Interviewer: The target is barrier-to-autointegration factor-like protein: MASQKHRDFVAEPMGDKPVTELAGIGRVLGERLNEHGFDQAYVVLGQFLLLRKDEENFTRWLKDTTPANKEQARDCYTCLRDWCQAFL

The starting design is a 66-residue minibinder: SNKTAIEIFDDIEEALDENPGVDAEKFAEYMGKQLGKAKNKESKLKKAQKVSGDLEVVIKEARAAQ

Predicted complex (target, then binder):
Amino acid sequence: MASQKHRDFVAEPMGDKPVTELAGIGRVLGERLNEHGFDQAYVVLGQFLLLRKDEENFTRWLKDTTPANKEQARDCYTCLRDWCQAFL
Amino acid sequence: SNKTAIEIFDDIEEALDENPGVDAEKFAEYMGKQLGKAKNKESKLKKAQKVSGDLEVVIKEARAAQ
Repeated sequence: MASQKHRDFVAEPMGDKPVTELAGIGRVLGERLNEHGFDQAYVVLGQFLLLRKDEENFTRWLKDTTPANKEQARDCYTCLRDWCQAFL
Repeated sequence: SNKTAIEIFDDIEEALDENPGVDAEKFAEYMGKQLGKAKNKESKLKKAQKVSGDLEVVIKEARAAQ
């Protein structure tokens, strides 16, 4: 069900991991996030929390900021949601 | 405190909304850094409390600069 990338990310504190370790975020989306100042996963976590962990608002923000499609945006949302459930 | 980390975060979000002199995105980055290194719920609560306290200082400083 969940990808290996998702399972690997939620298995431990994110530390200084690059955004490309988030499920749904590959090289192209990661480069676009870097251009907007989101170079590490924890910066995206901050944005996720600022948007109150809301799926609709977070996925809309990601699709507005990057060329993410609906599936990629939801994968990233779910990855952060599950990480927060495990560690927050 | 009687608050959970989640409740502290909700308070932080409200405080950022109420204090536009504070750069909410920059503070969110700091908050993400502190929380992204959390190892367990106890550590998370201590970090949430620290972040909340730091926001109070930043708000006070922003108001003094006006």

Where do they meet?

Designer: The binder's second helix lies across the target's Y42, V43, G46, L49 and L50, a largely nonpolar helical surface, and reaches its M14–G15 loop. The first helix meets target R52, and the third meets target F87 and L88. All structures and binding effects here are computed rather than measured.

Interviewer: Each trial builds on the best design so far, the reference. Could K44->L weaken the interaction?

Designer: Yes, it is predicted to. Leucine in the third helix still rests against target F87 and L88, but loses lysine's hydrogen bond to the L88 backbone. Binder D17 also loses its salt bridge to target R52, though binder M31 gains contact with target L50.

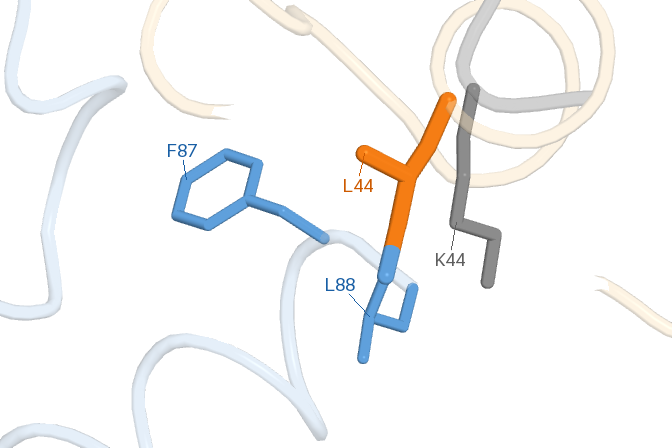
K44->L beside target F87 and L88, with the old side chain gray, the new one orange and target residues blue. Dashes in these pictures mark polar contacts in a single prediction; some don't hold up in repeat predictions, and the text doesn't count them.

Interviewer: How does L16->Y change affinity?

Designer: It is predicted to lower it sharply. This first-helix leucine only grazes target L50, and with tyrosine no reliable binding arrangement emerges. The ring may be too bulky.

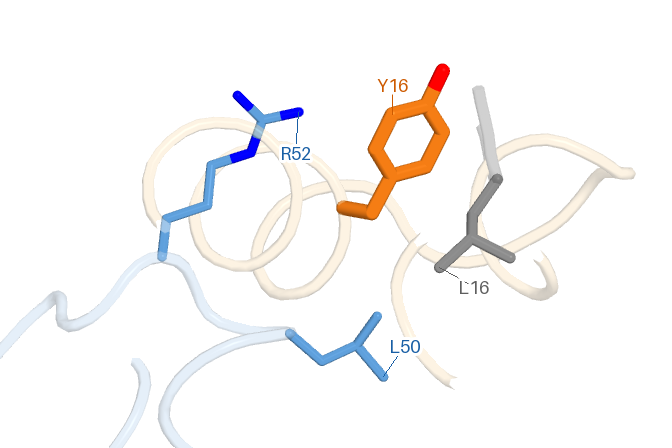
L16->Y overlaid on the reference pose, near target L50 and R52.

Interviewer: Your verdict on F9->Y with K33->I: help, hindrance or neither?

Designer: A major predicted hindrance, leaving the binder's placement uncertain. In the reference, binder F9 has no steady target contact, while K33 lies against target Y42. Either substitution could be responsible.

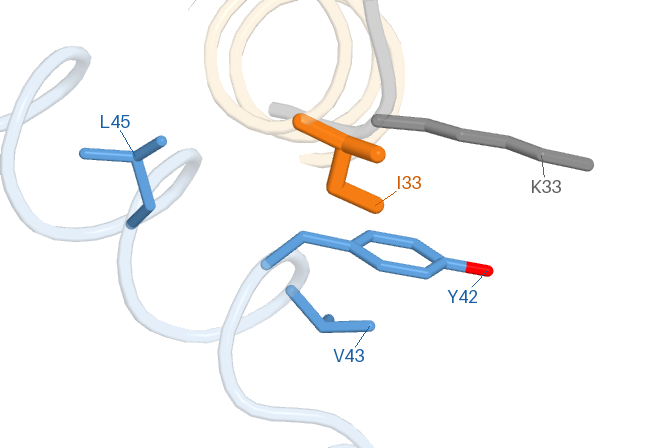
K33->I overlaid on the reference pose, near target Y42, V43 and L45.

Interviewer: Does E13->K with G32->S strengthen binding?

Designer: No, modelled binding gets far weaker, with no dependable complex. Lysine puts a positive charge where glutamate pairs with target R52, and serine may crowd target Y42, L45 and G46, which glycine just brushes. The trial cannot separate these effects.

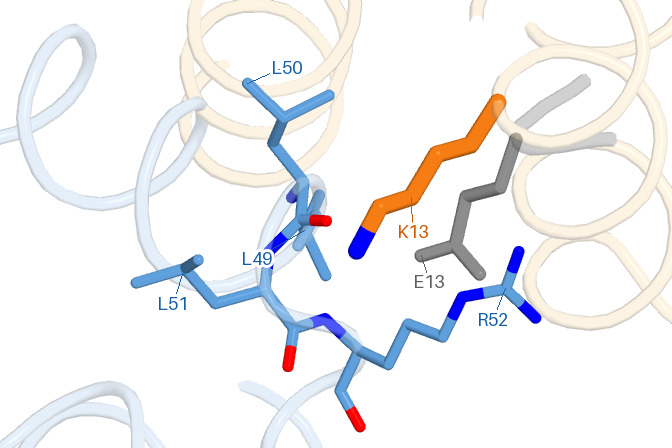
E13->K overlaid on the reference pose, near target L49, L50 and R52.

Interviewer: Is it fair to say L16->M outperforms the reference?

Designer: No, it is predicted to underperform. Methionine settles against target L50 more fully than leucine does, so the contacts don't explain the loss.

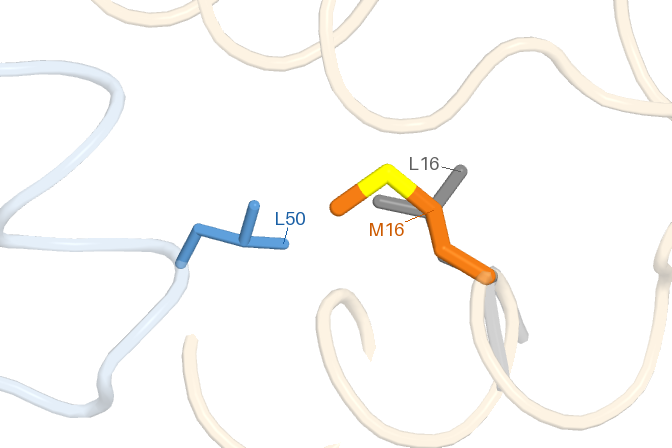
L16->M beside target L50.

Interviewer: Should F9->K go into affinity maturation?

Designer: No; it badly undermines predicted binding, and no clear pose remains. Since this first-helix phenylalanine lacks steady target contact, its ring may instead support the binder's own packing, where a charge would fit poorly.

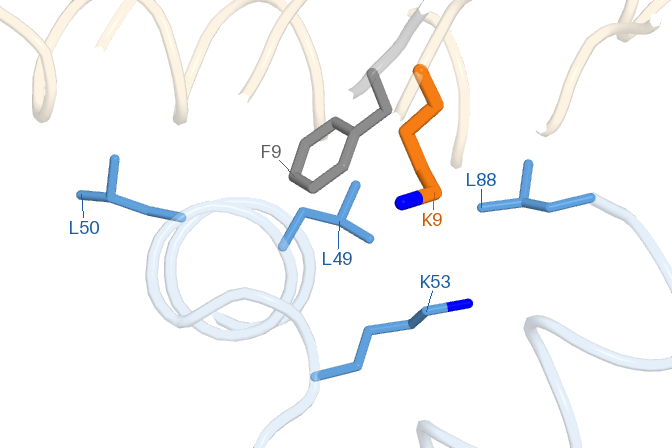
F9->K with target L49, L50, K53 and L88.

Interviewer: Could A28->M weaken the interaction?

Designer: Yes, the expected weakening is large. This second-helix alanine sits against target G46 and L50, and the methionine variant has no convincing fit. Glycine lets a helix approach closely, probably leaving little room for a long side chain.

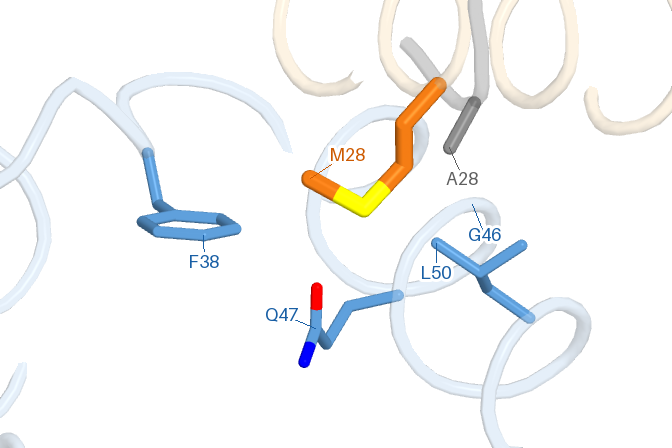
A28->M with target F38, G46, Q47 and L50.

Interviewer: How does F9->R change affinity?

Designer: Computed affinity falls steeply, and the pose becomes uncertain. Like lysine, arginine trades a nonpolar ring for a charge, which may disturb the binder's packing.

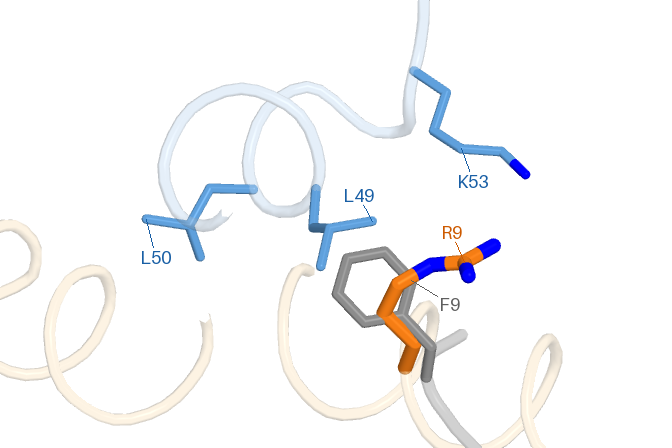
F9->R with target L49, L50 and K53.

Interviewer: Is A28->S a help, a hindrance or neither?

Designer: A large hindrance in the prediction, with no settled placement. Serine's hydroxyl may be poorly accommodated against target G46 and L50. Together with methionine, it suggests this position needs something both small and nonpolar.

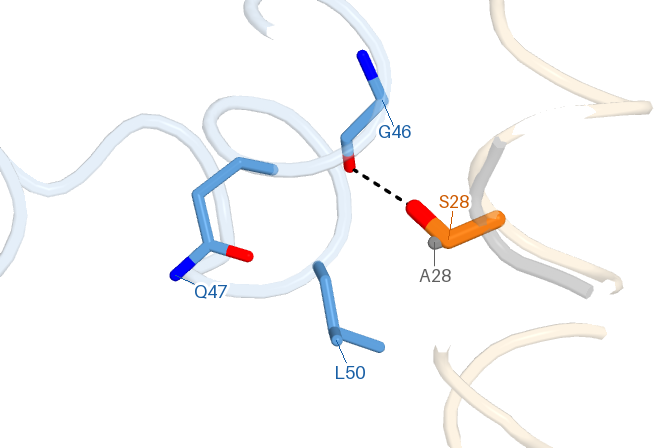
A28->S with target G46, Q47 and L50.

Interviewer: Does G32->L strengthen binding?

Designer: No, predicted binding is much weaker and the complex is poorly defined. Glycine only skims target Y42, L45 and G46, but light contact need not mean spare room: leucine probably pushes the helices apart.

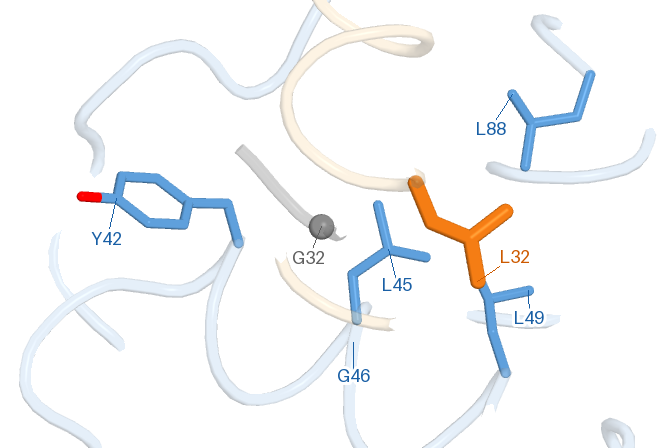
G32->L overlaid on the reference pose, near target Y42, L45 and G46.

Interviewer: Does the variant with A24->L and E25->V outperform the reference?

Designer: No, it is expected to underperform severely. Both original residues, early in the second helix, lightly touch target L50. Making them more hydrophobic leaves no trustworthy pose, and neither can be blamed alone.

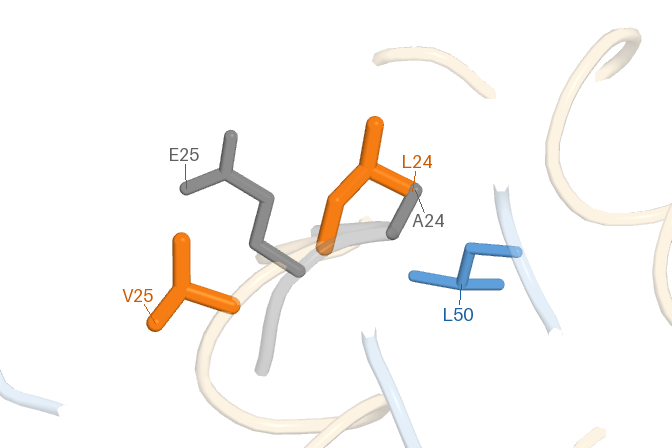
A24->L and E25->V beside target L50.

Interviewer: Should G36->L be carried forward?

Designer: No; predicted binding suffers greatly, with no reliable docking. This second-helix glycine makes backbone hydrogen bonds with target M14 and G15, an approach that leucine plausibly blocks. The starting design remains the reference.

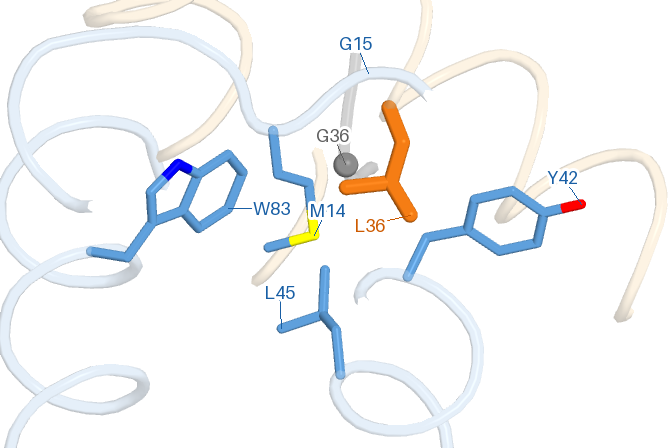
G36->L overlaid on the reference pose, near target M14, G15 and Y42.

Interviewer: Could E14->D weaken the interaction?

Designer: Unlikely; it is predicted to strengthen it greatly. The first-helix glutamate hardly engages target R52, whereas aspartate forms a salt bridge, perhaps because the shorter chain positions the same charge better. Elsewhere, binder K37 gains contact with target Y42, and binder K44 and K47 hydrogen-bond to the backbones of target Q85 and F87, respectively. This becomes the reference.

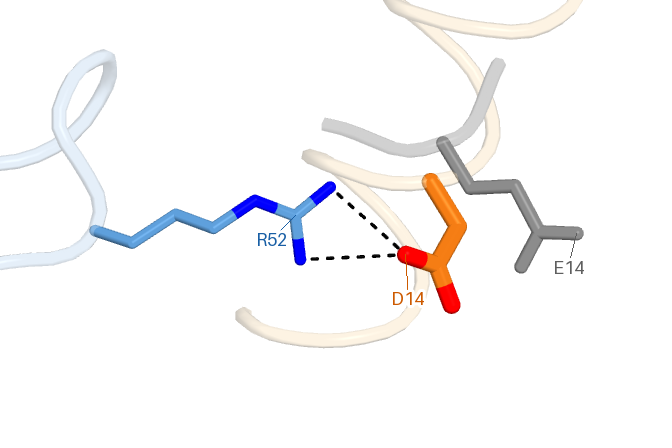
E14->D beside target R52.

Interviewer: How does G36->A change affinity?

Designer: It lowers modelled affinity substantially. Alanine contacts target M14, G15 and Y42, but keeps only the backbone bond to G15. The binder shifts, and its K37 loses target G15, D16 and Y42. Even a methyl group seems too much here.

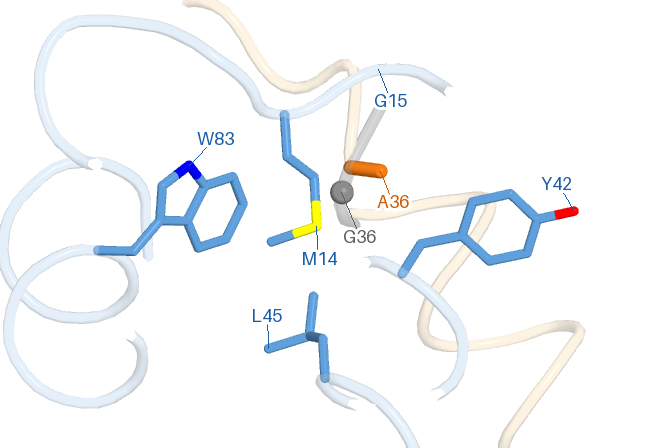
G36->A with target M14, G15 and Y42.

Interviewer: What is your verdict on K47->E?

Designer: A strong predicted hindrance. The third-helix lysine donates a hydrogen bond to the backbone of target F87, which glutamate's side chain cannot do. Binder K37 also loses its contacts, and a new bond from binder K41 to the backbone of target Q85 apparently doesn't compensate.

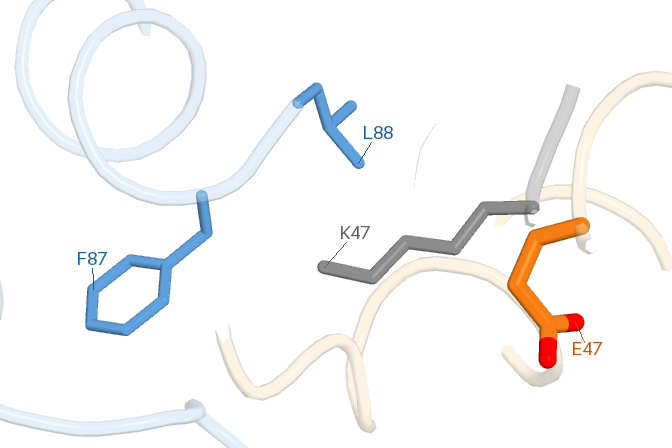
K47->E beside target F87 and L88.

Interviewer: Does E13->V with E25->Q strengthen binding?

Designer: Yes, predicted binding improves. Valine gives up glutamate's salt bridge and backbone hydrogen bond with target R52, but nestles against both L50 and R52. Glutamine hydrogen-bonds to target Q47, where glutamate merely grazes L50, and binder F9 now reaches target L88. With binder D14 pairing with R52, the charge at 13 may be dispensable, though neither substitution earns the credit alone. Both join the reference.

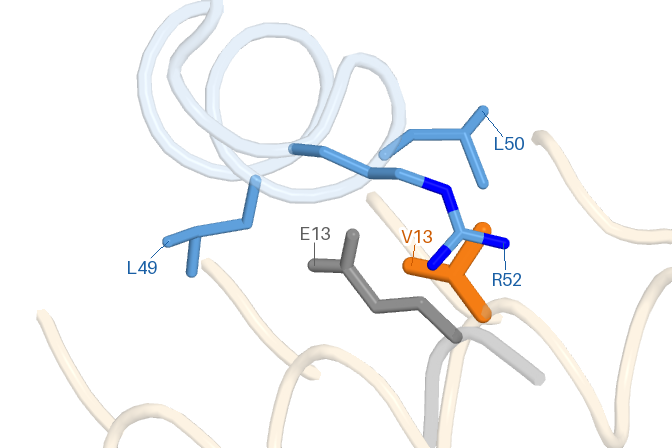
E13->V with target L49, L50 and R52.

Interviewer: Would you say K44->A outperforms the reference?

Designer: Yes, it is predicted to, and it is kept. Alanine retains contact with target L88, losing F87 and the bond to Q85's backbone. Binder K41 now bonds to the backbones of target Q85 and L88, although binder K37 loses target G15 and D16, and binder N40 loses target P13. Alanine may give K41 room that leucine doesn't, but those two trials start from different references.

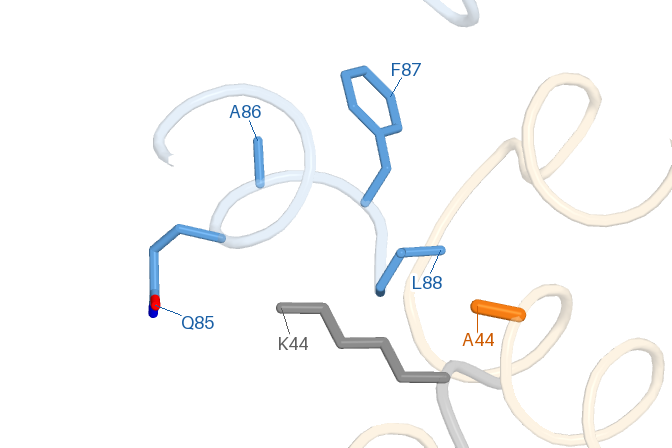
K44->A with target Q85, A86, F87 and L88.

Interviewer: Which design is best overall?

Designer: The one carrying E13->V, E14->D, E25->Q and K44->A, with a confidently modelled interface and far better predicted binding than the start: SNKTAIEIFDDIVDALDENPGVDAQKFAEYMGKQLGKAKNKESALKKAQKVSGDLEVVIKEARAAQ

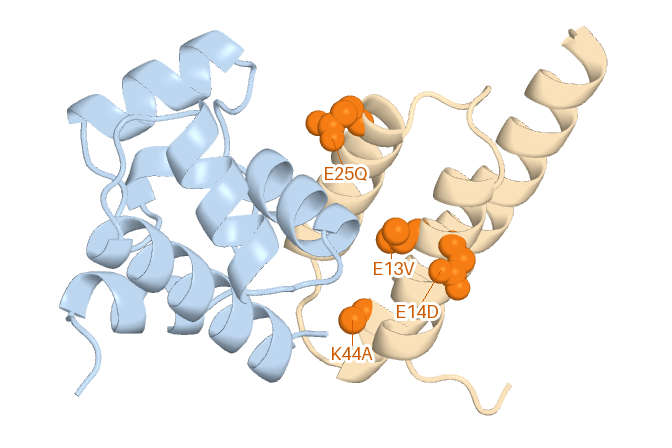
The final complex, with the target pale blue, the binder pale orange and side chains differing from the start as orange spheres.

Interviewer: What does this target want from a binder?

Designer: The predictions favor a second helix that can lie close: alanine at 28 against target G46 and L50, and glycines at 32 and 36, the latter bonding to the target's loop backbone. Around them, binder E29, M31, K33 and L35 cover target V43, L49, Y42 and L88, respectively.

On the first helix, they favor aspartates at 14 and 17 for target R52, phenylalanine at 9 and leucine at 16. Valine at 13 does well in combination with glutamine at 25. On the third, lysines at 41 and 47 supply hydrogen bonds to the target's C-terminal backbone, with a small alanine at 44.

They argue against enlarging binder positions 16, 28, 32 or 36, and against a hydroxyl at 28, a positive charge at 9 or a negative one at 47.